The target was an isomerase from Streptomyces.

Target sequence: MPLITVDHSAGLDERLDHDGLAGAVHQACVDKVAARIPACKTTFRSAGENVVGDGAEPVQVLHVEIALLAGRTEEAKAALAETVLGLLPAHIQDPAGVHLSVEVRDLDPAYRSAIA

Starting nanobody, numbered sequentially along the chain: EVQLVESGGGLVQPGGSLRLSCAASGVTSSVPYVGWFRQAPGKGREFVATHLNIGPDVRTNYADSVKGRFTISRDNAGNSVYLQMNSLRAEDTAVYYCLFFIGRPGSPGLYNFYWGQGTQVTVSS

The predicted pose of the binder on its target:
């Protein structure tokens, strides 16, 4: 049950292809960790402020967190993170210089979800 | 030290073809992604095509505006990437950049993106 969060600088608000990015990440989850598309959920969060390093340069950042049900190997999770990191520039207008990162983690065993 | 050099750009008439090449040197680790981006005058740099090669997975992806006309390919050694551009249109006029996503030597989990210097494609009658 991939729960995906994209946290990014407000400067990227009009530079992201939201649907394309989410679609590509959902497909990567299918390919690398045997997820199902209907179970993938992506939320975008735009930060009001960010500071990178000593704050001397305005730097845009984008971080993707992918939370999975436990049980995948460390090799599979690493492959997912590498795949997602590599695909990010294709979904950002003018991507050079954007600081990118990806983290894959396991959801707590107490995780519960439903459709209302 | 990684260096990328694009070549193959030029002036071509609408409906014509060009083949872009990007040669990487100084590569000492895996290259899971390569791609082509372009920048038209007065616009930001945008995605054109990507080629994923991670383990058994090989996947290409194209911007809607070029799908069916452009083809990305990569040599078996992984040090060169190509873009075959057919049925060129005036709106394809741009500087084309290659992008390599390369693992950082000796640093598992760390990566760099390397951009080429660009090659101009001009589609004009």
């Amino acid at each position: 049950m991939p729960l995906i969060t994209v946290d990014h600088s407000a400067g990227l608000d009009e530079r992201l292809d939201h649907d394309g990015l989410a679609g590509a990440v959902h497909q990567a989850c299918v390919d690398k960790v045997a997820a199902r598309i209907p179970a993938c959920k992506t939320t975008f969060r735009s930060a009001g402020e960010n500071v990178v390093g000593d704050g001397a340069e305005p730097v845009q950042v984008l971080h993707v967190e992918i939370a999975l049900l436990a049980g995948r190997t460390e090799e599979a999770k690493a492959a997912l993170a590498e795949t997602v990191l590599g695909l990010l520039p294709a979904h950002i207008q003018d991507p050079a210089g954007v600081h990118l990162s990806v983290e894959v983690r396991d959801l707590d065993p107490a995780y519960r979800s439903a459709i209302a | 030290e990684v260096q990328l050099v694009e070549s193959g750009g030029g002036l071509v008439q609408p409906g014509g073809s060009l083949r872009l090449s990007c040669a990487a040197s100084g590569v000492t680790s895996s290259v899971p992604y390569v791609g082509w981006f372009r920048q038209a005058p007065g616009k930001g740099r945008e995605f054109v095509a990507t080629h994923l090669n991670i383990g058994p997975d090989v996947r290409t992806n194209y911007a809607d505006s070029v799908k069916g006309r452009f083809t990305i390919s990569r040599d078996n050694a992984g040090n060169s990437v190509y873009l075959q551009m057919n049925s060129l249109r005036a709106e394809d006029t741009a500087v084309y950049y290659c992008l390599f996503f390369i693992g950082r030597p000796g640093s598992p989990g760390l990566y760099n993106f390397y951009w080429g210097q660009g090659t101009q494609v001009t589609v004009s009658s």

All structures and binding changes described here were predicted by computation, and none was measured.

With I54T in the nanobody's CDR2, the predicted result was an improvement in binding. Ile54 had rested against the target's Thr83, whereas Thr54 formed hydrogen bonds with the target's Lys32, including one involving the backbone. The binder's Asp57 also came up against target Asp31. A polar side chain probably suited this spot beside a lysine better than a purely hydrophobic one. This mutant became the template, the design on which further mutations were made.

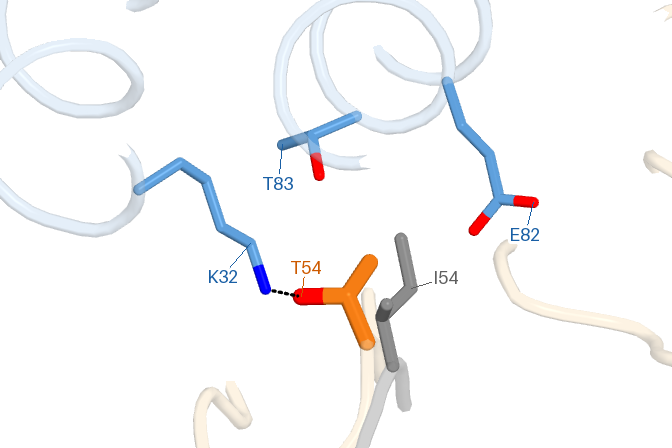
I54T near target Lys32, Glu82 and Thr83, with the old side chain in gray, the new one in orange and target residues in blue. The close-ups each come from a single predicted structure, whose polar contacts are dashed; only those that persist from model to model count as bonds in the text.

For binding to the target, D57Y/L99T was predicted to be highly detrimental. Tyr57 lay against the target's Asp31 and Lys32 but could not keep the aspartate's salt bridge to the lysine. In CDR3, Leu99 had touched target Pro89, and the smaller, polar threonine found no lasting partner. Either loss could have been responsible, and the template was kept.

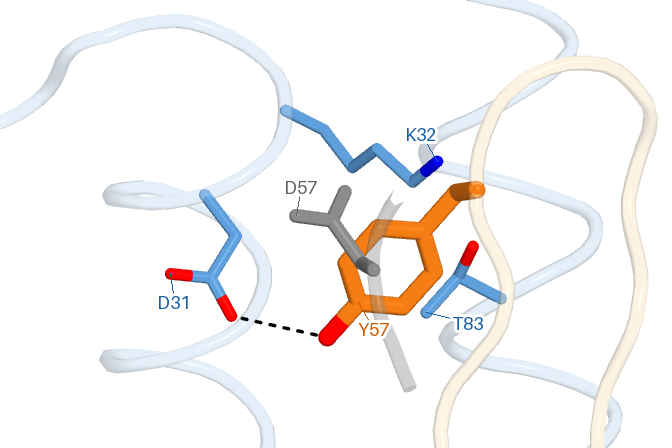
D57Y with target Asp31, Lys32 and Thr83.

The modelled interaction between the target and the L52S/T54A variant was essentially unaffected. The nanobody nevertheless sat differently: Ala54 met the target's Gly86 and Leu87 instead of hydrogen bonding to Lys32, and position 52 traded a glancing contact with Thr83 for one with Ala90. Because the pose had shifted, this mutant said little about either position alone, and it was not carried forward.

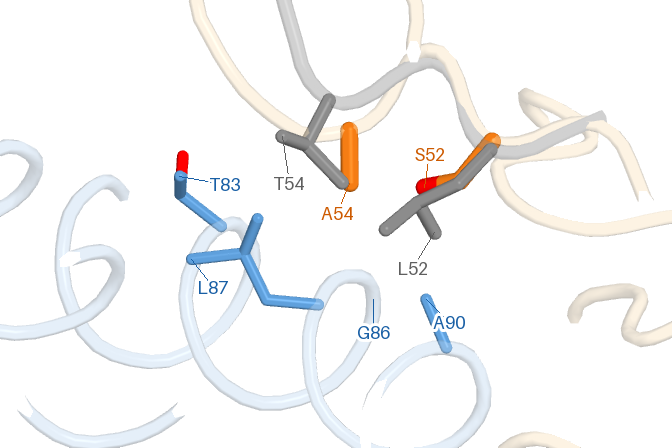
L52S/T54A with target Thr83, Gly86, Leu87 and Ala90, the old binder laid onto the new pose.

The Y33W variant was expected to bind the target less avidly than the template. In CDR1, Trp33 covered the same helical residues as the tyrosine, the target's Gly86 and Leu87. In CDR2, however, Thr54 lost its backbone hydrogen bond to target Lys32, and Asp57 drew away from target Asp31. The larger ring may have nudged that loop out of place without gaining anything itself, and Tyr33 stayed.

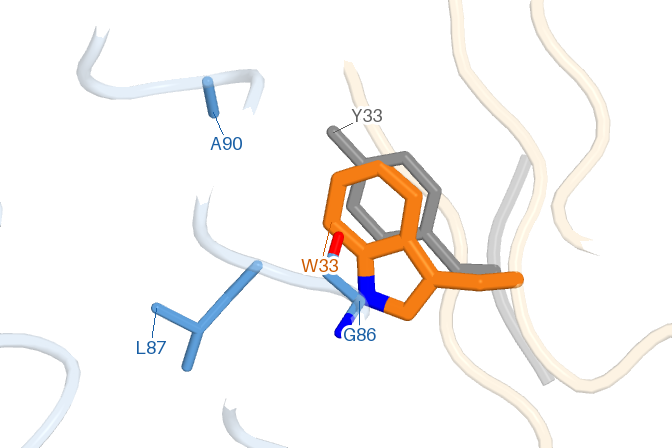
Y33W with target Gly86, Leu87 and Ala90.

P32A/R59E appeared, in the model, to impair binding. The binder's Arg59 had lain along target Gln27 and formed a salt bridge with Asp31, so glutamate turned an attraction into a meeting of negative charges. In CDR1, Ala32 only grazed target Glu82, against which the proline had sat. Charge reversal was the more obvious explanation, although the mutations were not tested separately. Both were dropped.

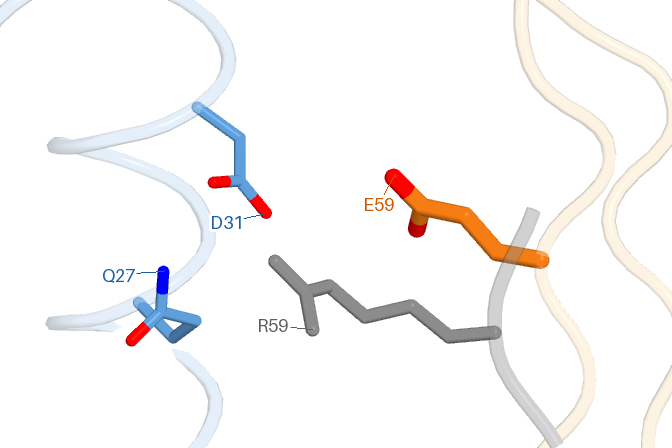
R59E with target Gln27 and Asp31.

With D57N/F101L in place, the template was predicted to be roughly matched as a binder. Asn57 gave up the salt bridge to target Lys32 but also removed a negative charge from beside target Asp31, effects that may have offset each other. In CDR3, Phe101 had spanned the target's Glu82, Leu85 and Gly86, while leucine reached only Leu85. Keeping that hydrophobic contact was perhaps enough, but the template was not replaced.

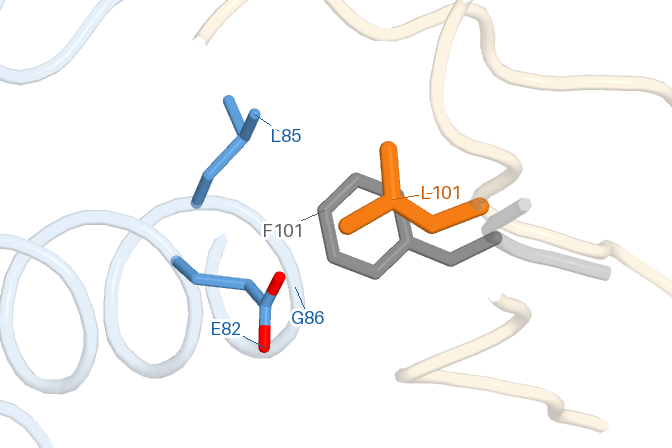
F101L with target Glu82, Leu85 and Gly86.

When the binder took on Y33F/Y111F, the computed result was no real change in binding. Each mutation removed a hydroxyl and left the ring. Phe33 still covered the target's Gly86 and Leu87, and Phe111 in CDR3 still lay against Glu82 and Leu85, though without the tyrosine's hydrogen bond to Glu82. Neither hydroxyl therefore seemed essential. The template kept both tyrosines.

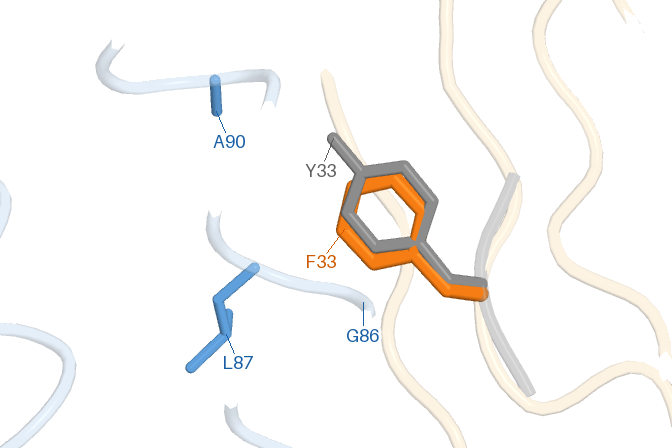
Y33F with target Gly86, Leu87 and Ala90.

For predicted binding, D57S/F101Y was severely detrimental. The model could not place this mutant on the target with confidence, so its contacts offered no explanation. Serine removed the charge that had paired with target Lys32, but the earlier Asn57 mutant had done so without evident cost. That cast some suspicion on the hydroxyl added at position 101, where the ring had lain close against the target helix. The pair was discarded.

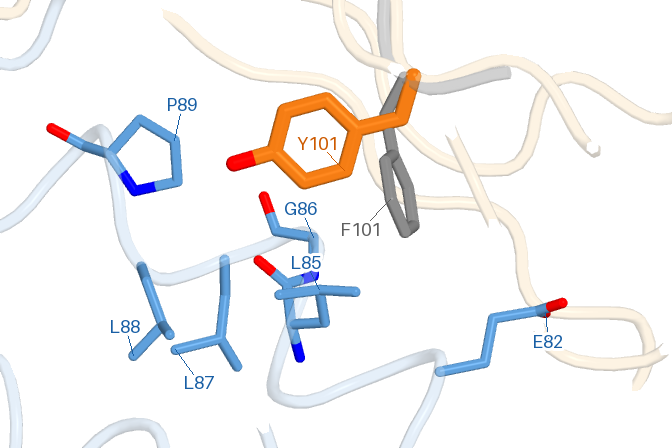
F101Y with target Glu82, Leu85, Gly86, Leu87, Leu88 and Pro89, the variant laid onto the earlier design's pose.

The target's computed interaction with the Y33R/D57E variant was largely unaffected. Arg33 kept the contacts with the target's Gly86 and Leu87, presumably through the hydrocarbon part of its side chain, suggesting that this position did not need a ring. Glu57 merely brushed target Asp31 and made no salt bridge with Lys32, further evidence that this bridge was dispensable. The template stayed as it was.

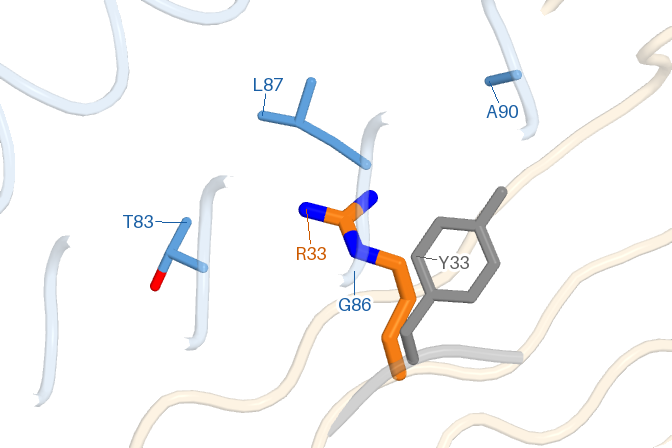
Y33R with target Thr83, Gly86, Leu87 and Ala90.

The T54H/L110E variant was predicted to bind more avidly than the template. His54 retained the hydrogen bonds to target Lys32, added one to Glu82, and settled against Lys32, Ala79 and Glu82. An imidazole ring can both donate and accept hydrogen bonds, which plausibly suited a site between a basic and an acidic residue. Position 110 in CDR3 had no stable target contact before or after. The contacts thus pointed to His54, though an indirect contribution from Glu110 could not be excluded. This mutant became the template.

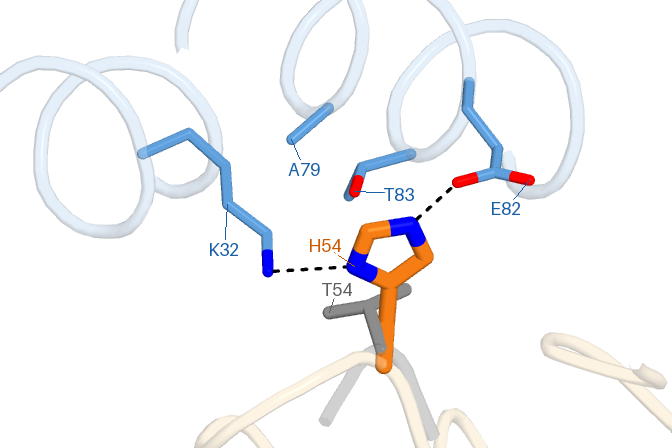
T54H with target Lys32, Ala79, Glu82 and Thr83.

G55L/F101Y appeared to weaken modelled binding. Leu55 in CDR2 hardly reached target Lys32, just like the glycine before it. Tyr101 stayed on the target's Leu85 and Gly86, and exchanged packing against Glu82 for a hydrogen bond to its backbone. Both mutants carrying Tyr101 had now fared worse, so that bond may not have repaid the cost of accommodating a hydroxyl. Losing a flexible glycine could also have strained CDR2. Neither mutation was kept.

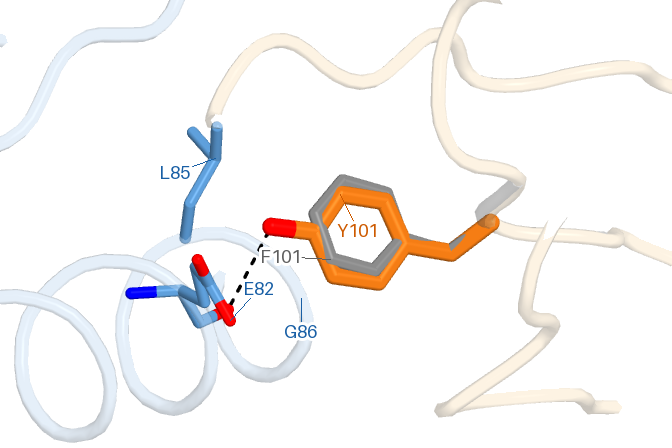
F101Y with target Glu82, Leu85 and Gly86.

Once Y33L/N53G was introduced, the template was predicted to be outperformed. Leu33 touched target Gly86 but no longer Leu87, and position 53 in CDR2 made no persistent contact as either residue. Elsewhere, the framework's Arg45 gained a backbone hydrogen bond to target Gln93 and Tyr111 regained a contact with target Leu85, while His54 let go of Lys32. A smaller side chain and a more flexible loop may have let the nanobody settle differently, but the contacts did not clearly explain the gain. The pair was carried forward as the new template.

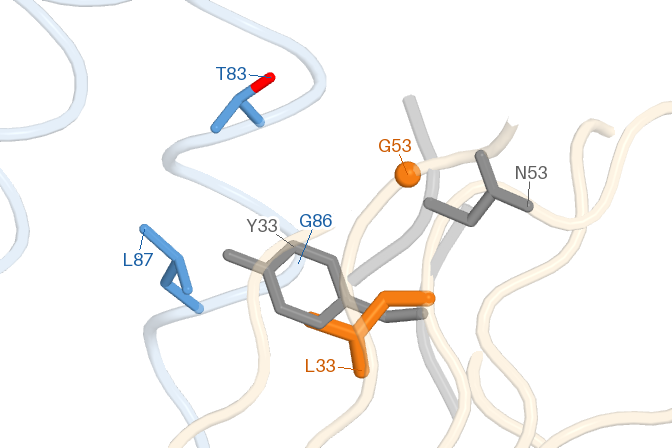
Y33L/N53G with target Thr83, Gly86 and Leu87.

With L52G/F101V, the predicted result was a large loss of binding. Gly52 had no side chain to replace leucine against target Thr83, and Val101 lost the phenylalanine's hold on the target's Glu82, Leu85 and Gly86. The binder's Phe113 also slid from Gly86 toward Leu85. Leucine at 101 had been tolerated in an earlier mutant, so valine was probably too short, although the gap at 52 may have added to the damage. The template was retained.

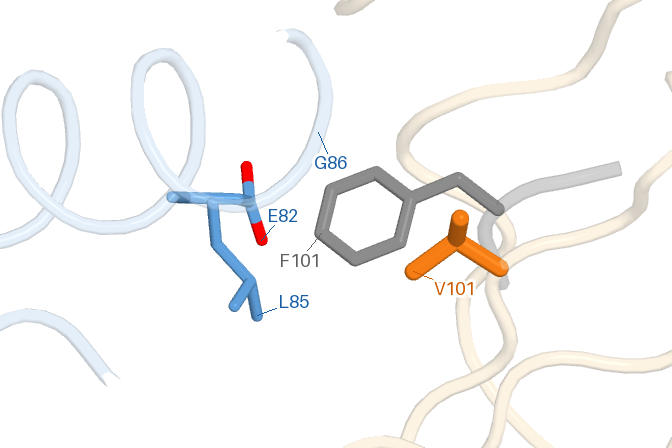
F101V with target Glu82, Leu85 and Gly86.

In the model, L33Y/F113H was strongly detrimental to binding. The restored Tyr33 touched target Gly86, as leucine had. Phe113 in CDR3 had bridged the target's helix at Gly86 and Pro89 and its strand at Leu100, whereas His113 only skimmed Gly97 and Val98. The framework also lost contacts with target Ala90 and Gln93. Since earlier templates had carried Tyr33, the likelier cause was a polar ring ill-suited to this hydrophobic patch. The mutant was set aside.

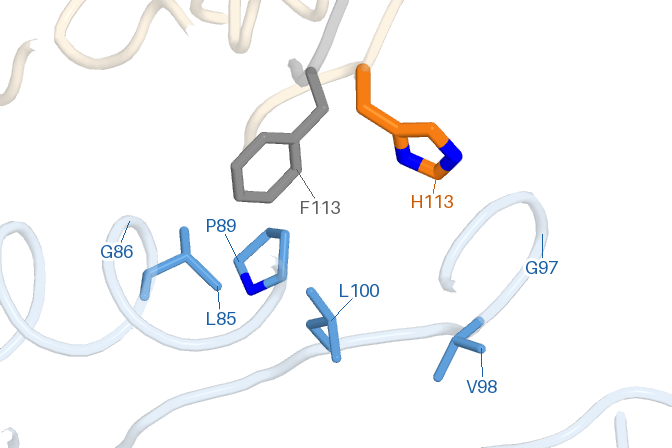
F113H with target Leu85, Gly86, Pro89, Gly97, Val98 and Leu100.

The modelled interaction between the target and the L99G/F101M variant suffered. Met101 held on to the target's Leu85 and Gly86, though not Glu82, while Gly99 left Pro89 without its leucine partner. The framework's backbone hydrogen bonds to target Gln93 disappeared too. Together with the earlier Thr99 mutant, this suggested that Leu99 mattered, although it was never changed alone. The template stood.

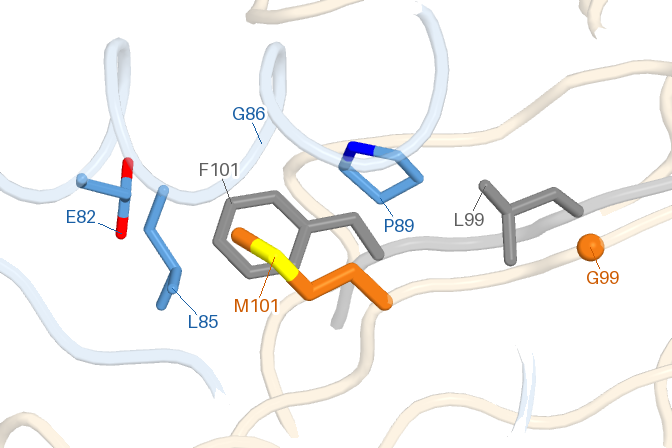
L99G/F101M with target Glu82, Leu85, Gly86 and Pro89.

The best design was therefore the template carrying Y33L/N53G/I54H/L110E relative to the starting nanobody. It was predicted to bind far better than the start, with a confidently modelled interface.

Final sequence: EVQLVESGGGLVQPGGSLRLSCAASGVTSSVPLVGWFRQAPGKGREFVATHLGHGPDVRTNYADSVKGRFTISRDNAGNSVYLQMNSLRAEDTAVYYCLFFIGRPGSPGEYNFYWGQGTQVTVSS

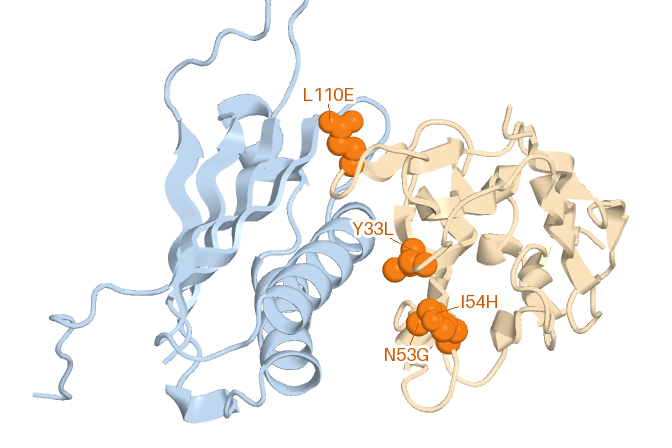
The whole final complex, with the target in pale blue, the binder in pale orange and side chains that differ from the start as orange spheres.

Overall, the predictions favored hydrophobic coverage of the target helix from Glu82 to Ala90. CDR3 supplied much of it, with Leu99 on Pro89, Phe101 on Leu85 and Gly86, Phe113 reaching to Leu100, and a ring at 111, with or without its hydroxyl, against Glu82 and Leu85. The binder's Pro32 and Leu52 flanked this core. Framework residues Phe37, Phe47 and Trp115 covered the target's Pro89, Ala90, Pro95 and Ala96, and Gly44 and Arg45 hydrogen bonded to its Gln93–Asp94 loop, though none of these framework positions was varied.

Around that core, the predictions favored a polar residue at binder position 54, with histidine in the best design, and a positive charge at 59 opposite target Asp31. Position 33 accepted several side chains and did best as leucine paired with Gly53, while 57 tolerated asparagine or glutamate. The changes to avoid were tryptophan at 33 and, on the less certain evidence of paired mutations, an acid at 59, a small residue at 99, valine or tyrosine at 101, and histidine at 113.